The target is a phosphotyrosine protein phosphatase I domain-containing protein from Pseudomonadota.

Target sequence: MQHDGTGSKPENRHKYLQGALIVERPLNVLFLCTGNSARSILAEAILNHSGKGRFNAFSAGSHPSGTVNPFVLELLKQQGFATEGLRSKAWSEFATPDSPKLDFVFTVCDNAAGEVCPVWPGQPMTAHWGIEDPAAVTGDDTARRHAVSRALHMLNRRIALFTNLPFAKLDRLSLQNRLDTIGDLRKQGE

Starting minibinder: MRDYHTLEEFKAALAEAEAAHRRGEVVDPDDVYLDALDARNRLPDELIDAEHAEFLKFKRRILA

All structures and binding effects here are computed, not measured.

Q: D30E, Y33F, D49E and H52F in the starting binder: good idea or bad idea?

A: Bad idea; predicted binding drops. Binder Phe33 and Phe52 reach the target's hydrophobic patch around Leu161, Glu49 gains a salt bridge to target Arg157, and Glu30 keeps its partners. These contacts don't explain the loss. The starting design remains the parent sequence, which changes only when a round improves on it.

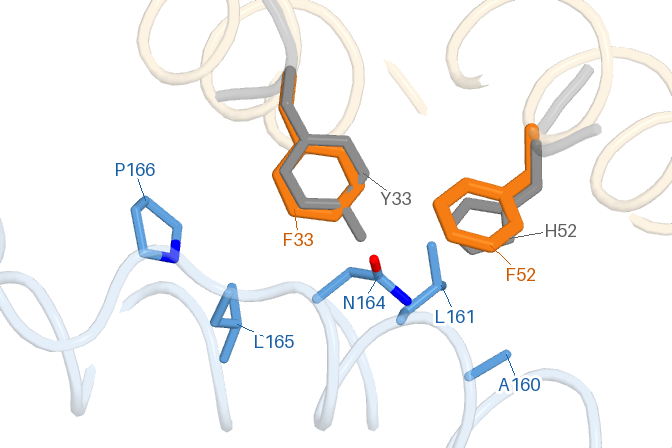
Y33F and H52F near target Leu161 and Asn164, with old side chains gray, new ones orange and target residues blue. These views use one predicted model apiece and draw its polar contacts as dashes; only those that persist from model to model count as bonds in the text.

Q: Rank D31S with E46R against the parent sequence: which binds more strongly?

A: The parent, by a wide predicted margin. The variant cannot be placed reliably. Serine removes the charge that paired binder Asp31 with target Lys169, a plausible cost, though E46R may contribute.

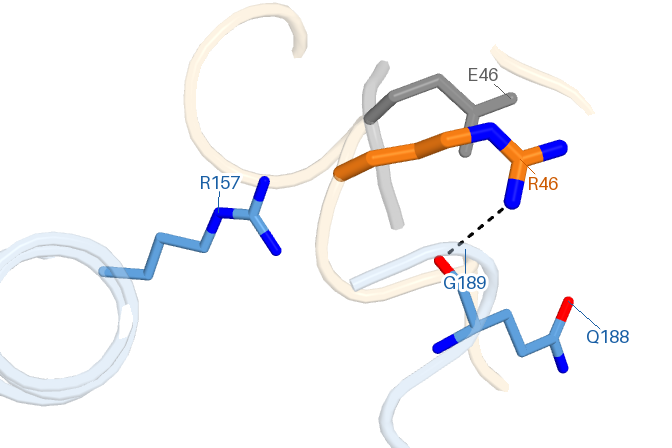
E46R near target Arg157 and Gln188.

Q: How is binding affected by D45S and D49N?

A: Very negatively, in the prediction, with no dependable pose. Binder Asp45 lay against target Arg157, while Asp49 had no steady partner. Removing both acids may weaken attraction to that arginine.

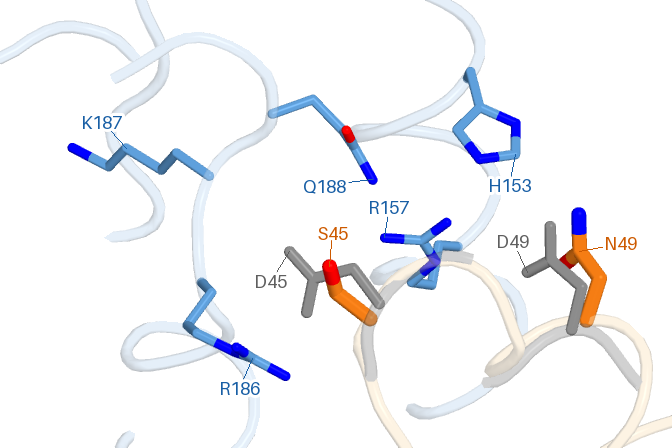
D45S and D49N overlaid on the parent's pose, near target His153 and Arg157.

Q: Claim: Y33F, D38E, A50P and H52I make a better binder. Agree or disagree?

A: Disagree; it is predicted to bind far worse. No clear pose emerges. Proline may disrupt the binder's third helix, and lengthening Asp38 may disturb its salt bridge to target Arg178.

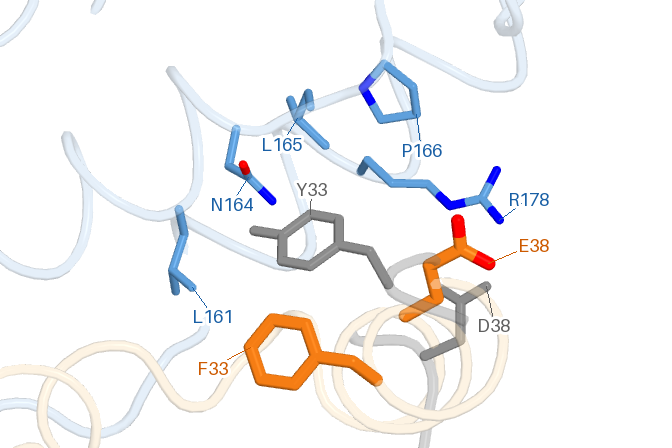
Y33F and D38E overlaid on the parent's pose, near target Asn164 and Arg178.

Q: Y33T, L34V, D45Q and D49Y: good idea or bad idea?

A: Bad idea; computed binding falls sharply, and the pose is uncertain. Binder Leu34 rested against target Pro166, Leu170 and Arg178, which a shorter valine may struggle to reach. The other mutations could matter as much.

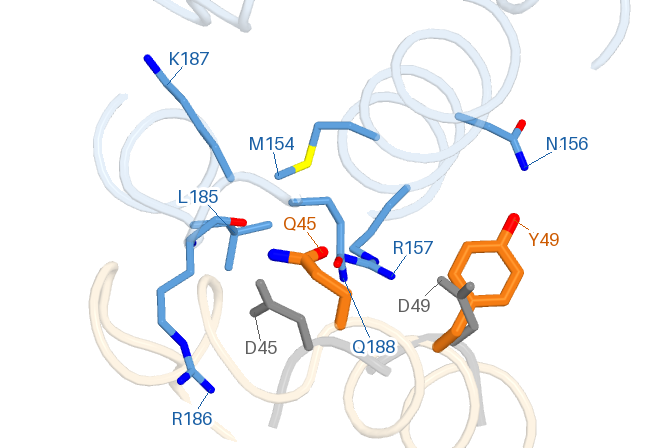
D49Y and D45Q overlaid on the parent's pose, near target Arg157 and Lys187.

Q: Which binds more strongly, H52F or the parent sequence?

A: The variant is predicted to be stronger. Binder His52 touched only target Asn164, whereas Phe52 also covers Ala160 and Leu161, and binder Tyr33 gains contact with Leu161. A nonpolar ring probably suits this patch better, suggesting that the first round's loss involved its companion mutations. H52F is carried forward.

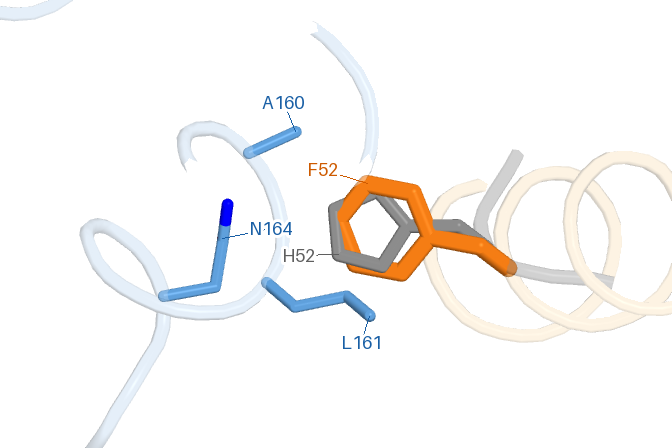
H52F beside target Ala160, Leu161 and Asn164.

Q: What does T6S do to binding?

A: It lowers predicted binding greatly, leaving no trustworthy pose. Thr6, in the binder's first helix, had no steady target contact, so the interface offers no explanation.

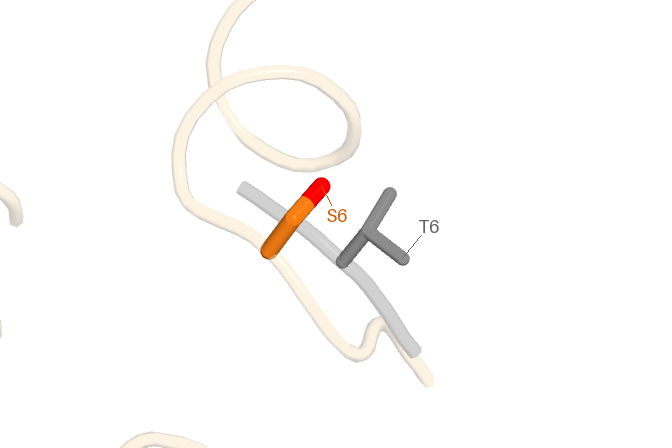
T6S, with no target residue close enough to draw.

Q: Claim: Y33F with D35E beats the parent sequence. Agree or disagree?

A: Agree, modelled binding improves. Binder Phe33 gives up tyrosine's hydrogen bond to the backbone of target Leu161 but still lies against Leu161, Asn164 and Leu165. Binder residue 35 has no steady partner before or after. The largely nonpolar patch may prefer phenylalanine, but neither mutation is tested alone. Both are kept.

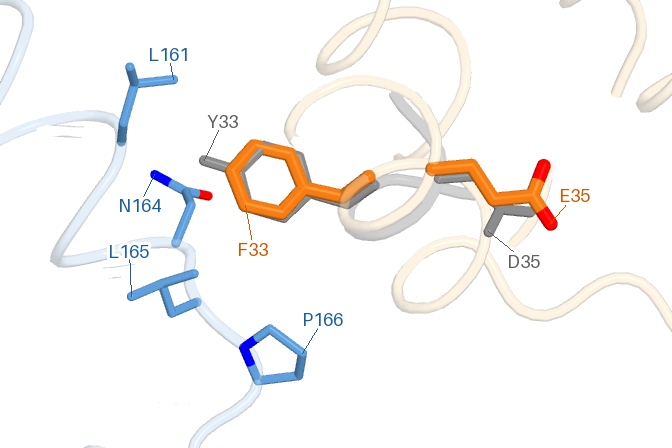
Y33F and D35E, with target Leu161, Asn164 and Leu165.

Q: D30E, L37M, N41A and I48F: good idea or bad idea?

A: Bad idea; expected affinity drops. Binder Met37 trades target Thr181 and Ile182 for Leu165. Phe48 reaches target Leu161, but binder Phe52 loses it, and Asp49 loses its bonds to target His153 and Arg157. The losses may outweigh the gains.

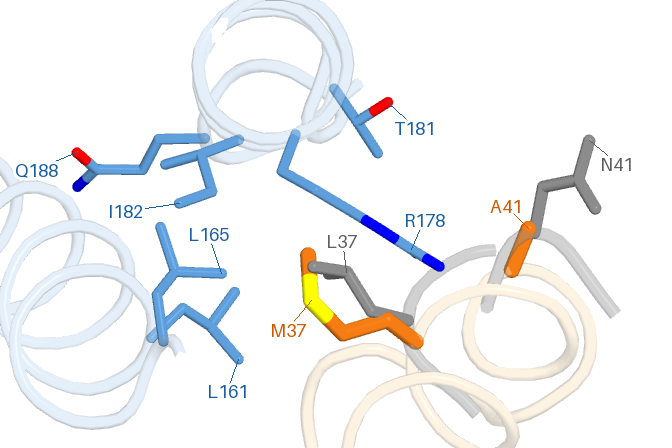
L37M and N41A near target Leu165, Arg178 and Thr181.

Q: Rank I48F alone against the parent sequence: which is stronger?

A: Neither; the predictions look equivalent. The ring adds target Ala160 and Leu161 to the Arg157 contact, perhaps offset by binder Asp49 losing its hydrogen bond to His153 and salt bridge to Arg157. The parent stays.

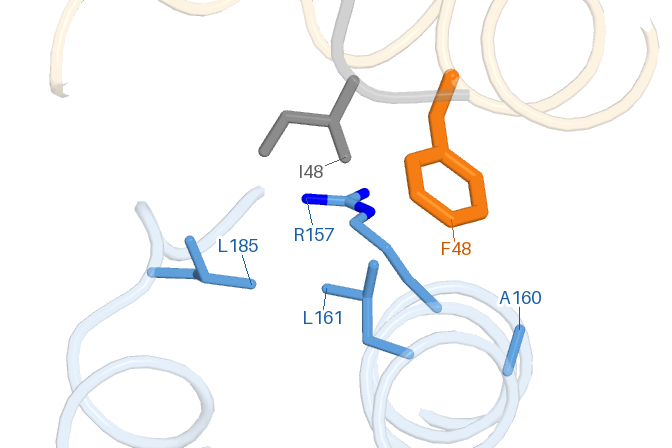
I48F beside target Arg157, Ala160 and Leu161.

Q: How is binding affected by F33Q, L37A, R40K and F52A?

A: Very negatively, by prediction, and no convincing pose remains. Binder Phe33, Leu37 and Phe52 covered target residues including Leu161, Leu165 and Ile182. Small or polar replacements probably bury too little of that surface.

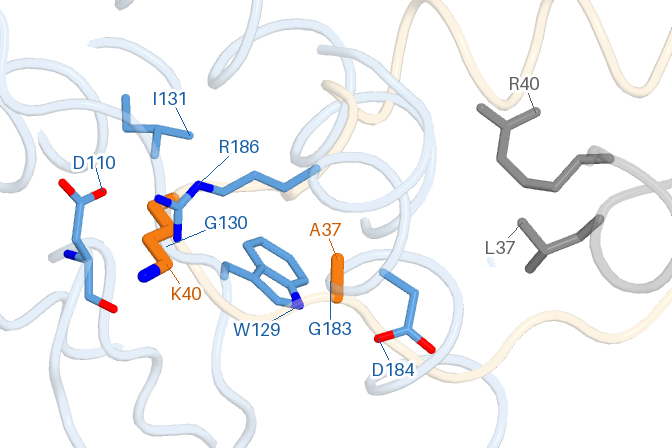
L37A and R40K overlaid on the parent's pose, with target Trp129, Asp184 and Arg186.

Q: Claim: D45Y, I48M, D49Y and F52I improve the binder. Agree or disagree?

A: Disagree; computed binding is far weaker. The pose shifts, binder Tyr45 has no steady partner, and Met48 only grazes target Arg157. Tyr49 touches that arginine without aspartate's salt bridge, while Ile52 misses target Asn164. Both charge pairing and fit seem to suffer.

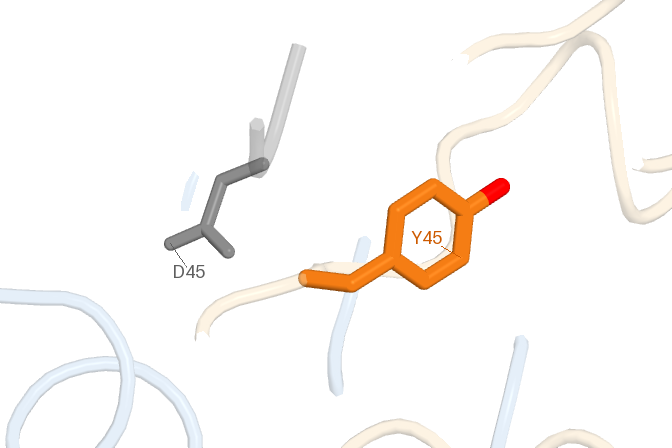
D45Y, with the old binder overlaid on the new pose and no target residue close enough to draw.

Q: F33L, D49N, F52N and K59M: good idea or bad idea?

A: Bad idea; predicted binding plunges. The binder docks differently, with Asn49 and Asn52 hydrogen bonding to target Ser174, Leu33 on target Leu185 and Met59 on Thr181. These contacts apparently cannot replace the aromatic packing around Leu161.

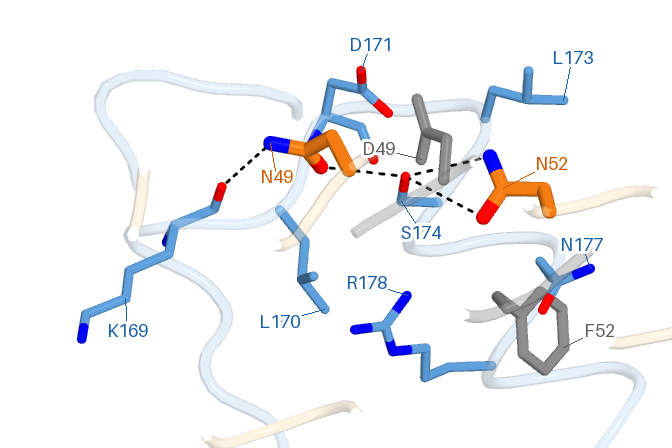
D49N and F52N near target Ser174 and Asn177, with the old binder overlaid on the new pose.

Q: Which binds more strongly, I48T with K59A or the parent sequence?

A: The parent is predicted to be far stronger. The variant finds no reliable pose. Binder Ile48 leaned on target Arg157, while Lys59 only brushed Asn164, so lost nonpolar bulk at 48 is a plausible but unproven cause.

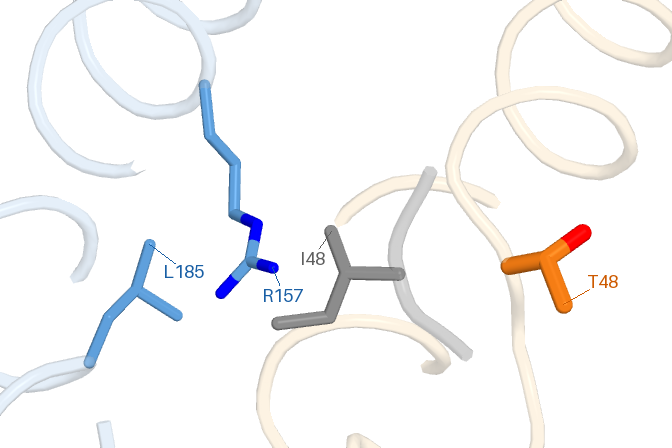
I48T overlaid on the parent's pose, near target Arg157 and Leu185.

Q: How does R40L affect binding?

A: Modelled binding suffers badly. Binder Arg40 lay against target Leu185, whereas Leu40 hardly reaches Leu161. Binder Leu37 gains Leu161, but Asp49 loses its hydrogen bond to target His153. Leucine may be too short in this pose.

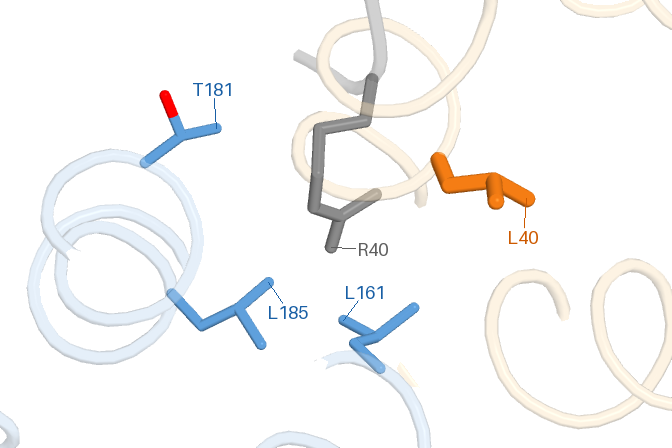
R40L near target Leu161, Thr181 and Leu185.

Q: Claim: A12R, R40L, L43V and I48F outperform the parent sequence. Agree or disagree?

A: Agree, predicted binding is better. The pose shifts so that binder Leu37, Leu40 and Phe48 all meet target Leu161, while Phe33 leaves that patch. The backbone of Val43, in a binder loop, hydrogen bonds to target Arg157; Arg12 makes no steady contact. Alone, R40L was very harmful and I48F neutral, so the gain seems to depend on the combination and its new pose. All four are carried forward.

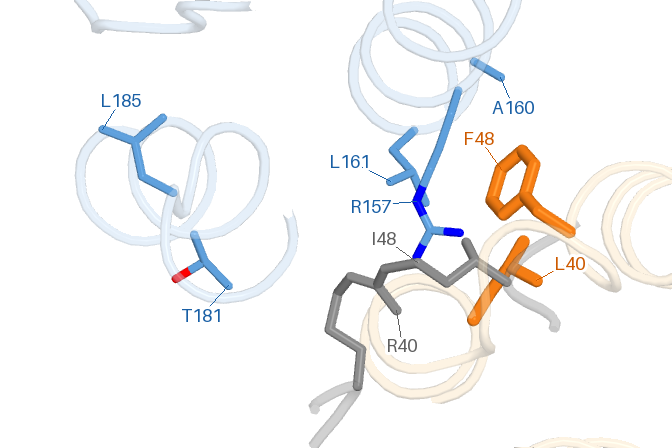
I48F and R40L near target Arg157, Ala160 and Leu161.

Q: F52M: good idea or bad idea?

A: Bad idea; expected binding drops. Binder Met52 keeps target Ala160 but loses Asn164, and binder Leu37 slips off Leu161. A flat ring probably spans this surface better than a flexible chain.

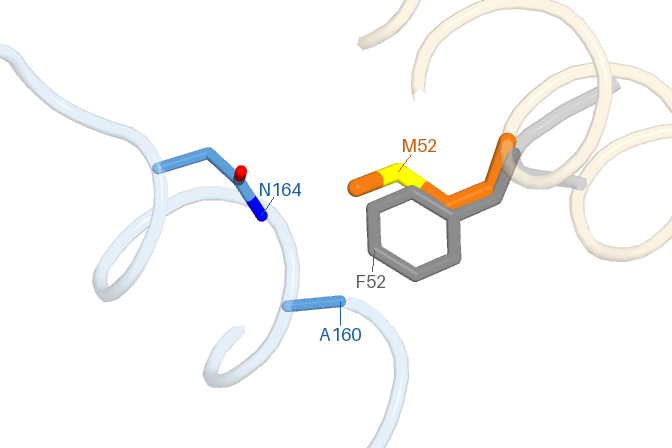
F52M beside target Ala160 and Asn164.

Q: Rank D49P against the parent sequence: which is stronger?

A: The parent, by a large computed margin. The variant has no dependable pose. Binder Asp49 only skimmed target His153 and Asn156, so proline distorting the third helix is a likelier cause than lost contacts.

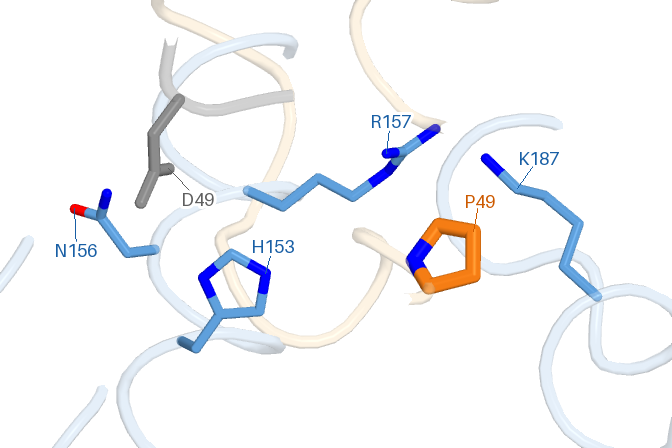
D49P overlaid on the parent's pose, near target His153, Asn156 and Arg157.

The best design carries A12R, Y33F, D35E, R40L, L43V, I48F and H52F, and is predicted to bind far better than the start.

Final sequence: MRDYHTLEEFKRALAEAEAAHRRGEVVDPDDVFLEALDALNRVPDELFDAEFAEFLKFKRRILA

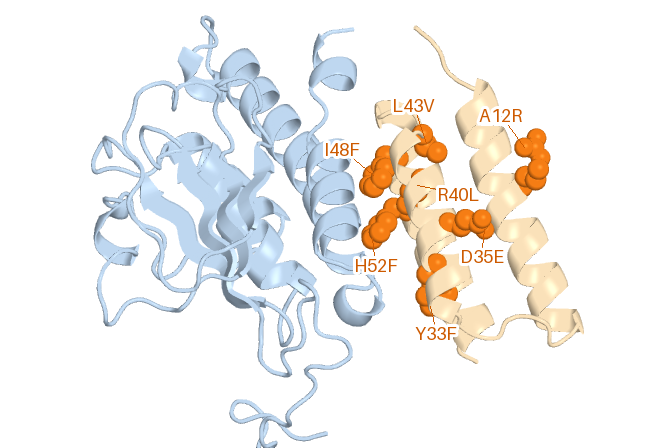
The final complex, with the target pale blue, the binder pale orange and mutated side chains as orange spheres.

The predictions favor a binder that covers the target's Ala160, Leu161, Asn164 and Leu165 with nonpolar side chains. Phenylalanine at binder position 52 has the clearest support, outdoing both histidine and methionine. Leu37, Leu40 and Phe48 complete the cluster, although the last two bring a gain only alongside A12R and L43V. Binder Leu34 extends the packing to target Pro166 and Leu170.

Around that center, the favored design sets acids against the target's positive charges: binder Asp28 and Asp31 with Lys169, Asp38 with Arg178, and Asp45 with Arg157. Backbone hydrogen bonds involving binder Asn41 and Val43 also hold Arg157. The predictions argue against variants that strip those acids, put proline in the third helix, or make the central hydrophobic residues small or polar.